The target is a DNA polymerase beta superfamily protein from Haemophilus parahaemolyticus.

Target sequence: MTQINPTILRECLKILEPYEIIYLGLVGSRYWKTEVESSDWDFFCIVEVDKDCFKSYKNNQLNIHLWGCRNFKNALSKSNPLAWEWLNYSQPVQGQLPDLNHLADTSLLLSRIKHNTQQEFSNQTLSYKQSNWQKRYEGFIQQLTQQVQYGQHQNP

Starting binder sequence: SKEERERIIRGQLFIYYHVAPNMVALAKAMGDDSSLQKLIKTLEIIINDPNMPKDIVQMAKDVLAKLRELMQ

Structure prediction before any mutation:
């Protein structure tokens, strides 16, 4: 488990004080242990509200991704890659993740691909959801490539 | 630092091992594996680097094997 900077956590909870927190989790590079010293402390937070709520708060190195519970459920049902990642790969700080596994199972996408023919494979009906996944994975690959290439220049 | 670089590489390889099925499924659905080919090339650089720690080399081999199995 990652040790969370106490000053960062205190600021995070101060910002979240007006909300009824369902779940607060540490995400991003500090969860994956890919962070550098200057990296943000990323948190995602699910809150109980009556209306749409989807906000990001940034302050210094603190980044809070605030989601209304209904908005998070909807994002999962649409295979949003960040919602899926944060449900599956987050460190609990406060509260409990709702039982949303039935919405978060990317095996539905994999199952569709396994049942598809090569003809359906080129079908353009797969939407912006795939594009969002592509952007996510391109970012990860770029980070790895930079670390590998940098080390080769430093170790002749 | 060398230790920081190696920690970051380990974390990245851990990510790819867990998300490999999604990455391959996406490439197949889009008919475009250019991102996967970039990852594979980078994994091969890691595997062939004589100065890379053995555990990192093994992690890269495991990711590469998983990707190739999924891409069949």
């Amino acid at each position: 488990m990652t040790q969370i900077n106490p000053t960062i956590l205190r600021e995070c909870l101060k910002i979240l004080e007006p909300y009824e927190i369902i779940y607060l989790g540490l995400v991003g590079s500090r969860y994956w242990k890919t962070e550098v010293e200057s990296s943000d402390w990323d948190f995602f937070c699910i809150v109980e509200v009556d209306k749409d709520c989807f906000k990001s708060y940034k302050n210094n190195q603190l980044n809070i991704h605030l989601w209304g519970c209904r908005n998070f459920k909807n994002a999962l049902s649409k295979s949003n890659p960040l919602a899926w990642e944060w449900l599956n790969y987050s460190q609990p700080v406060q509260g409990q993740l709702p039982d949303l596994n039935h919405l978060a199972d990317t095996s539905l996408l994999l199952s569709r691909i396994k049942h598809n023919t090569q003809q359906e494979f080129s079908n353009q009906t797969l939407s912006y959801k795939q594009s969002n996944w592509q952007k996510r994975y391109e970012g990860f690959i770029q980070q790895l490539t930079q670390q590998v290439q940098y080390g080769q220049h430093q170790n002749p | 630092s060398k230790e920081e670089r190696e920690r970051i590489i380990r974390g990245q390889l851990f990510i790819y091992y867990h998300v490999a099925p999604n990455m391959v499924a996406l490439a197949k659905a889009m008919g475009d594996d250019s991102s996967l080919q970039k990852l594979i090339k980078t994994l091969e650089i890691i595997i062939n680097d004589p100065n890379m720690p053995k555990d990192i080399v093994q992690m890269a081999k495991d990711v590469l094997a998983k990707l190739r199995e999924l891409m069949q």

All structures and binding changes here are computed, not measured, and reflect how a structure prediction model rates each variant's interface.

## Variant 1: position 12

What happens when Gln12, in the binder's first helix, is mutated to Pro?

Predicted affinity falls, and the starting design remains the incumbent, the best so far. Gln12 lies against target Thr34 and Leu144 and hydrogen-bonds to Gln143, whereas the variant cannot be placed reliably. Proline lacks a backbone hydrogen-bond donor and probably distorts the helix.

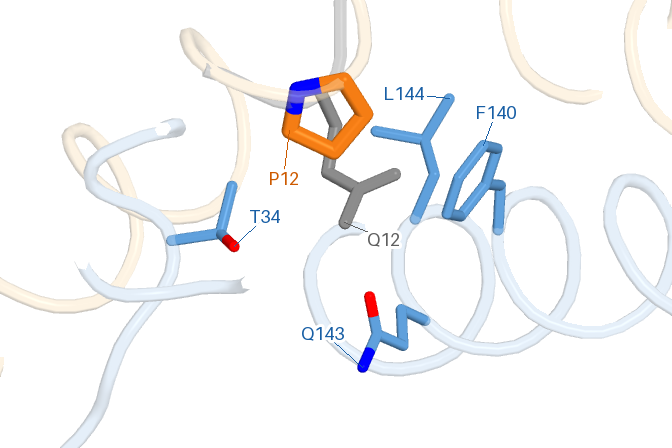
Gln12 to Pro laid onto the earlier pose, with the old side chain gray, the new one orange, and target Thr34, Phe140, Gln143 and Leu144 blue. These views use one predicted model apiece and draw its polar contacts as dashes; the text goes by what most predictions agree on, which may be fewer bonds.

## Variant 2: position 11

How does the neighboring mutation, Gly11 to His, fare?

It is predicted to impair binding and is dropped. Gly11 only grazes target Trp32 and Thr34, so there may be little room for a ring. The variant's pose is too uncertain to confirm this.

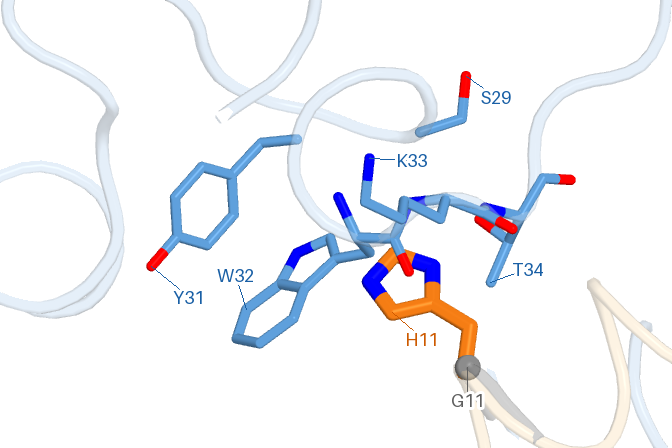
Gly11 to His laid onto the earlier pose, near target Tyr31, Trp32, Lys33 and Thr34.

## Variant 3: position 19

What follows from mutating Val19 to Phe, farther along the first helix?

Predicted affinity rises, making this the incumbent. Valine reaches target Trp84 and Tyr137; phenylalanine keeps both and adds Trp32, Glu85, Tyr89 and Phe140. Binder Leu26 also gains contact with target Tyr137. The ring appears to fill a largely aromatic pocket that valine leaves partly empty.

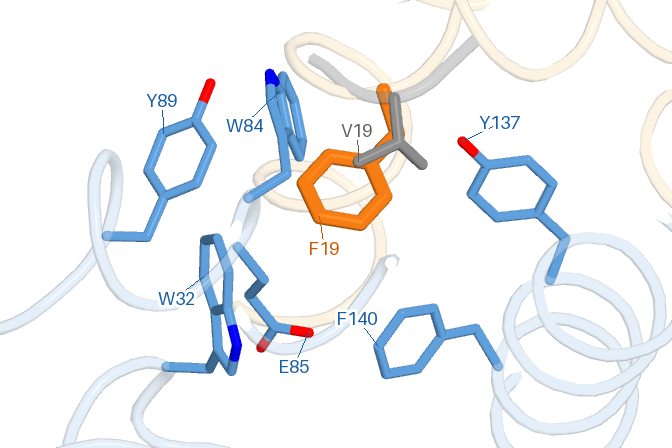
Val19 to Phe among target Trp32, Trp84, Glu85, Tyr89, Tyr137 and Phe140.

## Variant 4: positions 5 and 11

What do Arg5 to Glu and Gly11 to His do together in the first helix?

Predicted affinity is far lower, and neither is kept. In the incumbent, Arg5 hydrogen-bonds to the backbone of target Gln147 and touches Gly151; the variant has no dependable pose. Glutamate cannot donate that bond, and histidine may crowd target Trp32 and Thr34, but their shares of the loss are unknown.

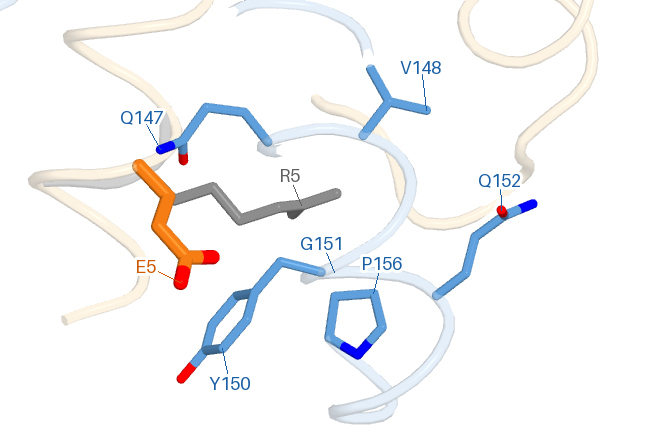
Arg5 to Glu laid onto the earlier pose, near target Gln147, Val148, Tyr150 and Gly151.

## Variant 5: positions 5 and 35

How does the binder respond to Arg5 to Tyr in its first helix and Ser35 to Ala in its second?

Predicted affinity is about the same, so the incumbent stands. Tyr5 trades the backbone hydrogen bond for contact with target Gln147 and Tyr150, while Ala35 gives up serine's bond to target Glu138. Binder Gln12 also loses target Thr34 and Gln143. These interactions seem dispensable, unless the tyrosine compensates for them.

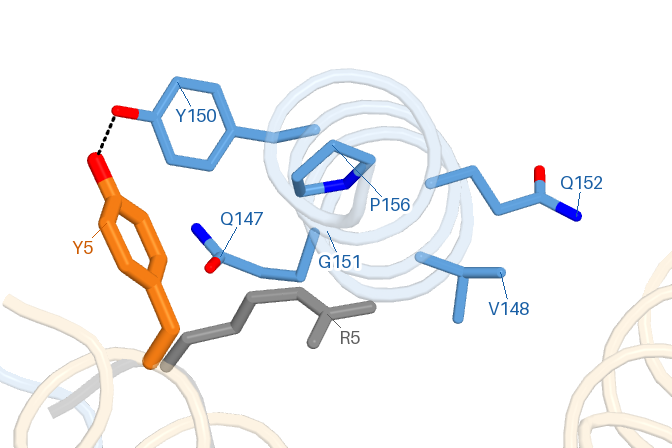
Arg5 to Tyr beside target Gln147, Tyr150 and Gly151.

## Variant 6: position 19

What is the effect of mutating binder Phe19 to Trp?

The variant is predicted to bind more weakly, and Phe19 stays. Tryptophan retains target Trp84, Tyr137 and Phe140 and reaches Arg136, but loses Trp32, Glu85 and Tyr89. A hydrogen bond gained between binder Asn22 and target Thr106 does not make up the difference. The larger ring probably fits the pocket less well.

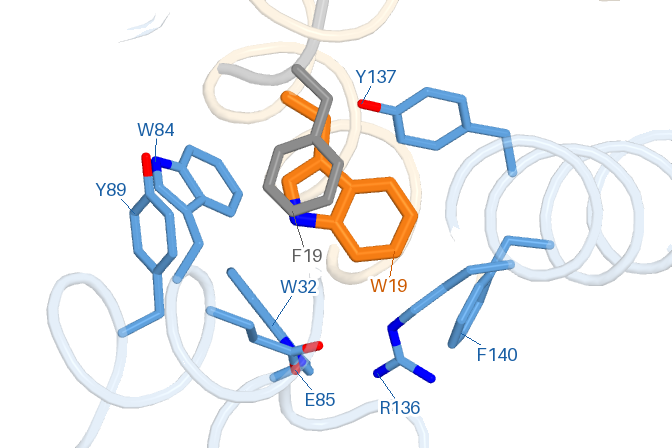
Phe19 to Trp among target Trp32, Trp84, Glu85, Tyr89, Arg136 and Tyr137.

## Variant 7: position 14

What comes of Phe14 to Arg in the first helix?

This mutation is predicted to improve binding and joins the incumbent. Phenylalanine rests against target Trp32, whereas arginine hydrogen-bonds to that residue's backbone, and binder His18 now touches it too. A long hydrogen-bond donor may suit this spot because it can reach an available backbone carbonyl.

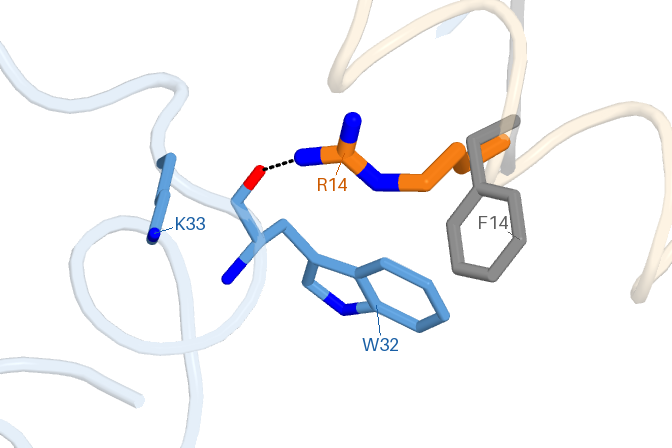
Phe14 to Arg beside target Trp32 and Lys33.

## Variant 8: positions 8 and 9

How do Ile8 to Val and Ile9 to Leu, early in the first helix, affect the design?

Predicted affinity is lower, so both isoleucines remain. Val8 keeps target Thr34 but loses Gln147, and Leu9 only skims target Leu144 and Gln147, where Ile9 sits snugly. Binder Gln12 also loses its hydrogen bond to target Gln143. All these replacements and originals are hydrophobic, which suggests that shape matters at one or both positions.

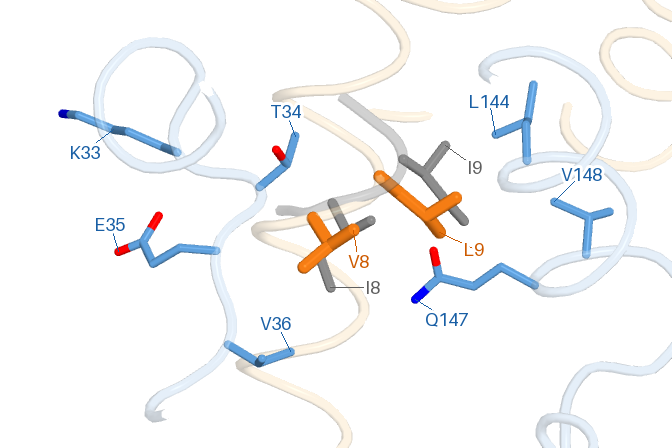
Ile8 to Val and Ile9 to Leu near target Thr34, Leu144, Gln147 and Val148.

## Variant 9: position 29

What does Ala29 to Asp do, late in the first helix?

Predicted affinity hardly moves, and Ala29 is retained. Alanine touches target Ile113 and Lys114. Aspartate exchanges Ile113 for Leu110, forms a salt bridge with Lys114 and hydrogen-bonds to Gln130, while binder Met23 loses target Ile141. The cost of stripping water from the charged groups may cancel what the new bonds offer.

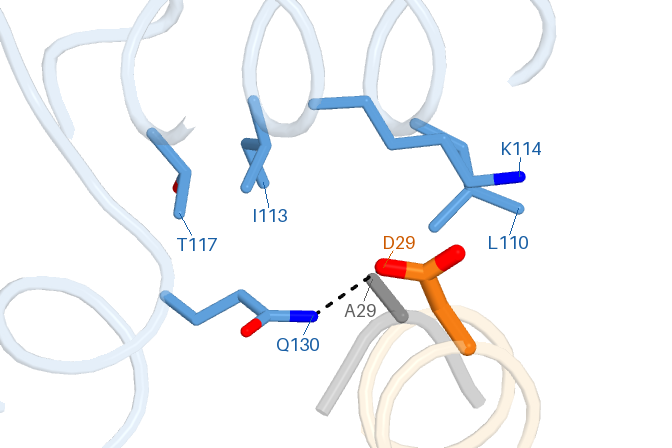
Ala29 to Asp near target Leu110, Ile113, Lys114 and Gln130.

## Variant 10: positions 18 and 19

What results from pairing His18 to Asn with Phe19 to Met, midway along the first helix?

The variant is predicted to bind about as tightly as the incumbent, which stays. Asn18 preserves histidine's hydrogen bond to target Tyr89, and Met19 still meets target Trp84, Glu85, Tyr137 and Phe140, though neither reaches Trp32. Flexible, nonpolar methionine plausibly fills much of the ring's space.

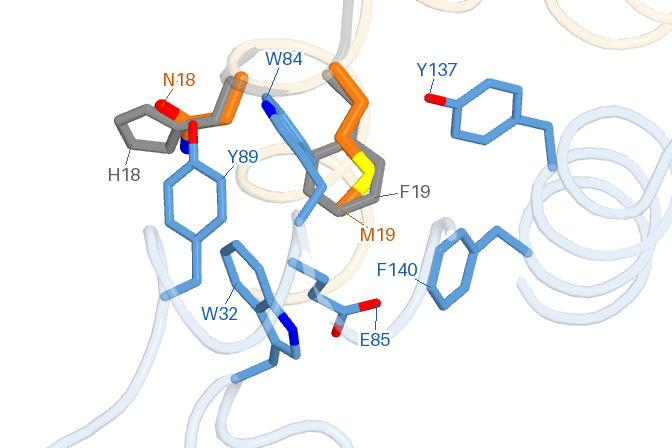
His18 to Asn and Phe19 to Met among target Trp32, Trp84, Tyr89 and Tyr137.

## Variant 11: position 18

How does binder His18 to Asn fare alone?

Predicted affinity is essentially unchanged, and His18 stays. Asparagine still touches target Tyr89, but here lacks both the hydrogen bond to it and the contact with Trp32. Those interactions apparently add little. Comparison with the previous variant also suggests that Met can stand in for Phe at position 19.

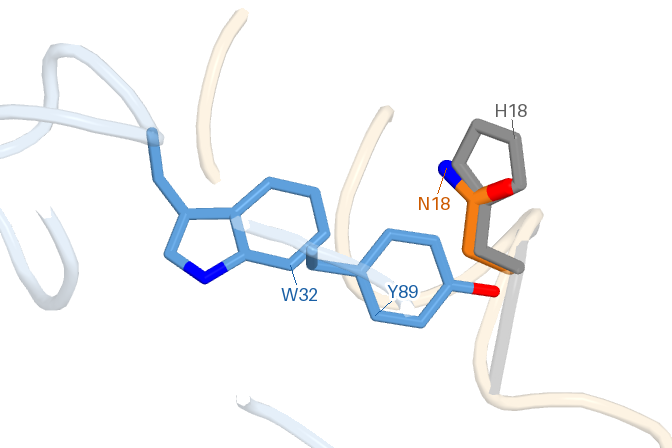
His18 to Asn beside target Trp32 and Tyr89.

## Variant 12: positions 19 and 29

What happens with Phe19 to Ser and Ala29 to Glu, both in the first helix?

Predicted affinity falls sharply, and the pair is discarded. Of the target's pocket residues, Ser19 reaches only Tyr137. Glu29 loses alanine's contacts with target Ile113 and Lys114 and merely brushes Gln130. An emptied pocket is the likelier cause, since aspartate is tolerated at position 29, but neither mutation is tested alone.

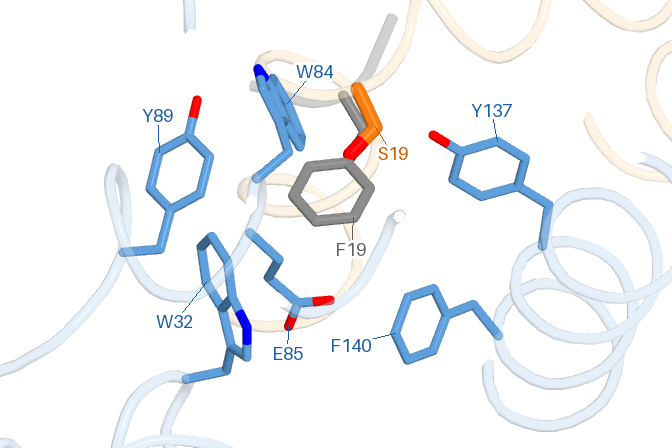
Phe19 to Ser among target Trp32, Trp84, Tyr137 and Phe140.

## Variant 13: position 8

What is the outcome of mutating binder Ile8 to His?

It is predicted to impair binding severely, so Ile8 remains. Histidine keeps isoleucine's contacts with target Thr34 and Gln147 and even adds a hydrogen bond to the backbone of Glu35. The contacts do not explain the loss; a polar ring may be costly to bury here.

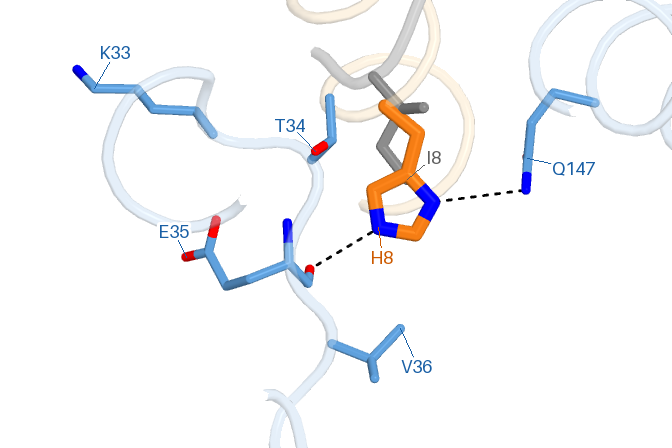
Ile8 to His near target Thr34, Glu35 and Gln147.

## Variant 14: position 23

How does Met23 to Ile, in the first helix, compare with the incumbent?

Predicted affinity holds roughly level, and the mutation is not adopted. Methionine spans target Tyr137 and Ile141, while the shorter isoleucine meets only Tyr137. Binder Asn22 also loses target Leu109. Keeping a hydrophobic group against the tyrosine may be enough.

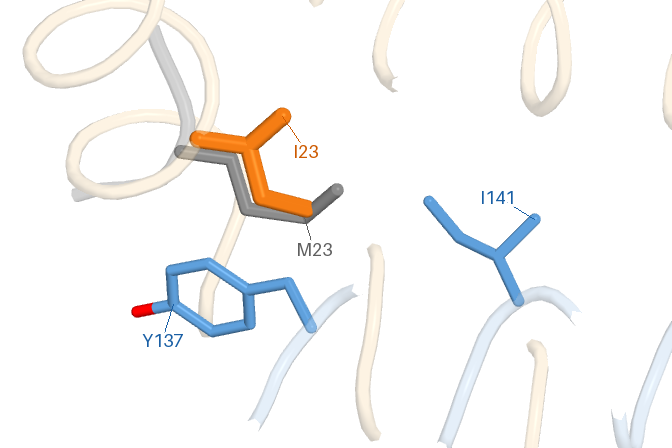
Met23 to Ile beside target Tyr137 and Ile141.

## Variant 15: positions 16 and 22

What do the first-helix mutations Tyr16 to Phe and Asn22 to Phe produce?

The variant is predicted to bind more tightly and becomes the incumbent. Phe16 gives up tyrosine's backbone hydrogen bonds but stays against target Phe140, Ile141 and Leu144. Where Asn22 meets target Trp84, Leu109 and Trp133, Phe22 leaves Trp133 and adds Thr106, Leu110 and Ile113. Covering this mostly nonpolar patch could explain the gain, although either mutation may contribute.

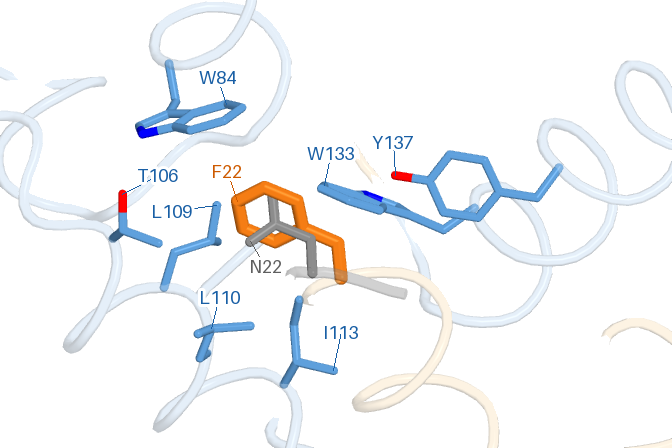
Asn22 to Phe among target Trp84, Thr106, Leu109, Leu110, Ile113 and Trp133.

## Variant 16: positions 30 and 32

What about Met30 to Leu, late in the binder's first helix, with Asp32 to Ser in the following loop?

Predicted affinity is much the same, and neither is carried forward. Leu30 keeps methionine's contact with target Gln134 and adds Thr117 and Gln130, polar residues that may offer leucine little. Binder position 32 makes no lasting contact with the target in either form.

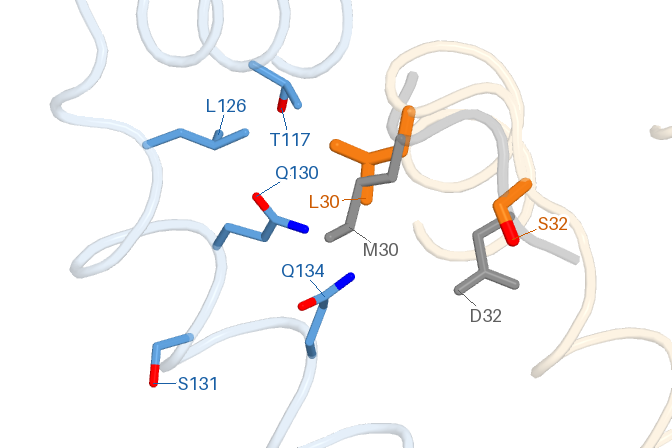
Met30 to Leu and Asp32 to Ser, with target Thr117, Gln130 and Gln134.

## Variant 17: positions 19 and 42

How does Phe19 to His in the first helix fare with Thr42 to Ser in the second?

Predicted affinity is higher, and both enter the incumbent. His19 stays against target Trp84, Glu85 and Tyr137, exchanges Trp32 for Pro81, and hydrogen-bonds to Glu85 and Tyr137. Binder Phe22 gains target Pro81 and Tyr137 as well. Ser42 keeps threonine's contact with target Leu144 and its bond to Thr145, but loses Val148. Histidine may fill the pocket while satisfying its polar groups, though its effect is not separated from serine's.

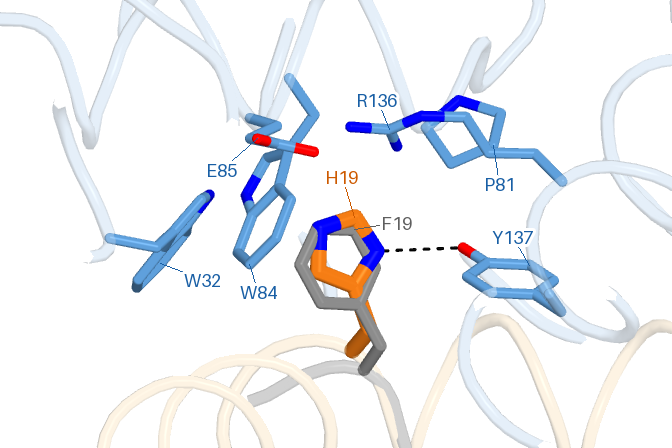
Phe19 to His among target Trp32, Pro81, Trp84, Glu85 and Tyr137.

## Variant 18: positions 18 and 39

What follows from His18 to Trp in the first helix and Leu39 to Ile in the second?

The variant is predicted to bind far more weakly and is set aside. Trp18 gains target Trp84 and Asn88 but loses Trp32 and the hydrogen bond to Tyr89. Ile39, like leucine, touches target Ile141. Binder His19 and Met23 lose target Pro81 and Ile141, respectively. The bulky tryptophan may disturb its neighbors' fit, but Ile39 could share the blame.

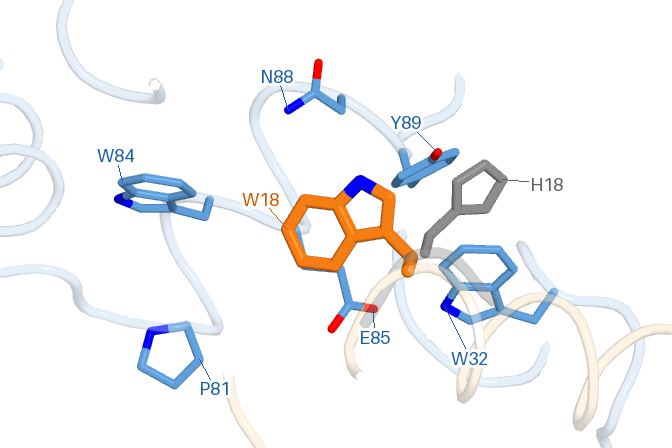
His18 to Trp near target Trp32, Trp84, Asn88 and Tyr89.

## Variant 19: positions 19 and 22

What happens when the binder takes His19 to Lys and Phe22 to Asn?

Predicted affinity falls steeply, leaving the incumbent in place. Lys19 forms a salt bridge with target Glu85 and touches Phe140, but loses Pro81, Trp84 and Tyr137. Asn22 gives up phenylalanine's contacts and meets target Phe121, as do binder Ala25 and Leu26, suggesting that the helix has shifted. The charge pair apparently cannot replace the fit of the rings.

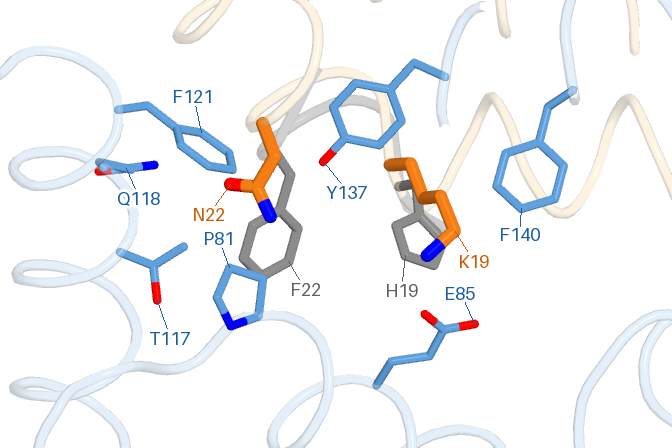
His19 to Lys and Phe22 to Asn, with target Pro81, Glu85, Phe121, Tyr137 and Phe140.

## The resulting design

The best design overall is variant 17, whose predicted affinity is far higher than that of the starting binder. It carries Phe14 to Arg, Tyr16 to Phe, Val19 to His, Asn22 to Phe and Thr42 to Ser.

Final binder sequence: SKEERERIIRGQLRIFYHHAPFMVALAKAMGDDSSLQKLIKSLEIIINDPNMPKDIVQMAKDVLAKLRELMQ

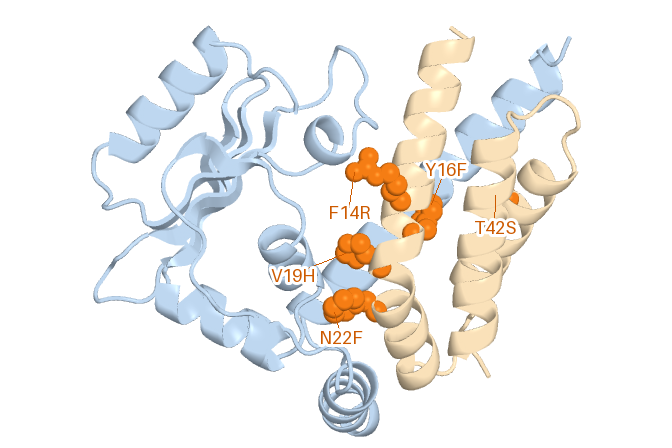
The whole final complex, with the target pale blue, the binder pale orange and the side chains that differ from the start shown as orange spheres.

## What this target wants

The predictions favor an interface carried mainly by the binder's first helix, with position 19 filling the pocket around target Trp84, Glu85 and Tyr137. Phe serves well there, Met appears comparable, and hydrogen-bonding His does best when paired with Ser42. They also favor Phe at both 16 and 22, against nonpolar target surfaces, Arg14 reaching the backbone of target Trp32, and the isoleucines at 8 and 9 beside target Gln147. Binder positions 23, 29 and 30 accept some substitutions without predicted gain.

The predictions argue against Pro at binder position 12, His at 8 or 11, and Val or Trp at 19. Glu5, Trp18, Ser19, Lys19 and a return to Asn22 are also suspect, though each appears only alongside another mutation. Overall, side chains that fit the available space are favored, and an added hydrogen bond or salt bridge does not by itself ensure higher predicted affinity.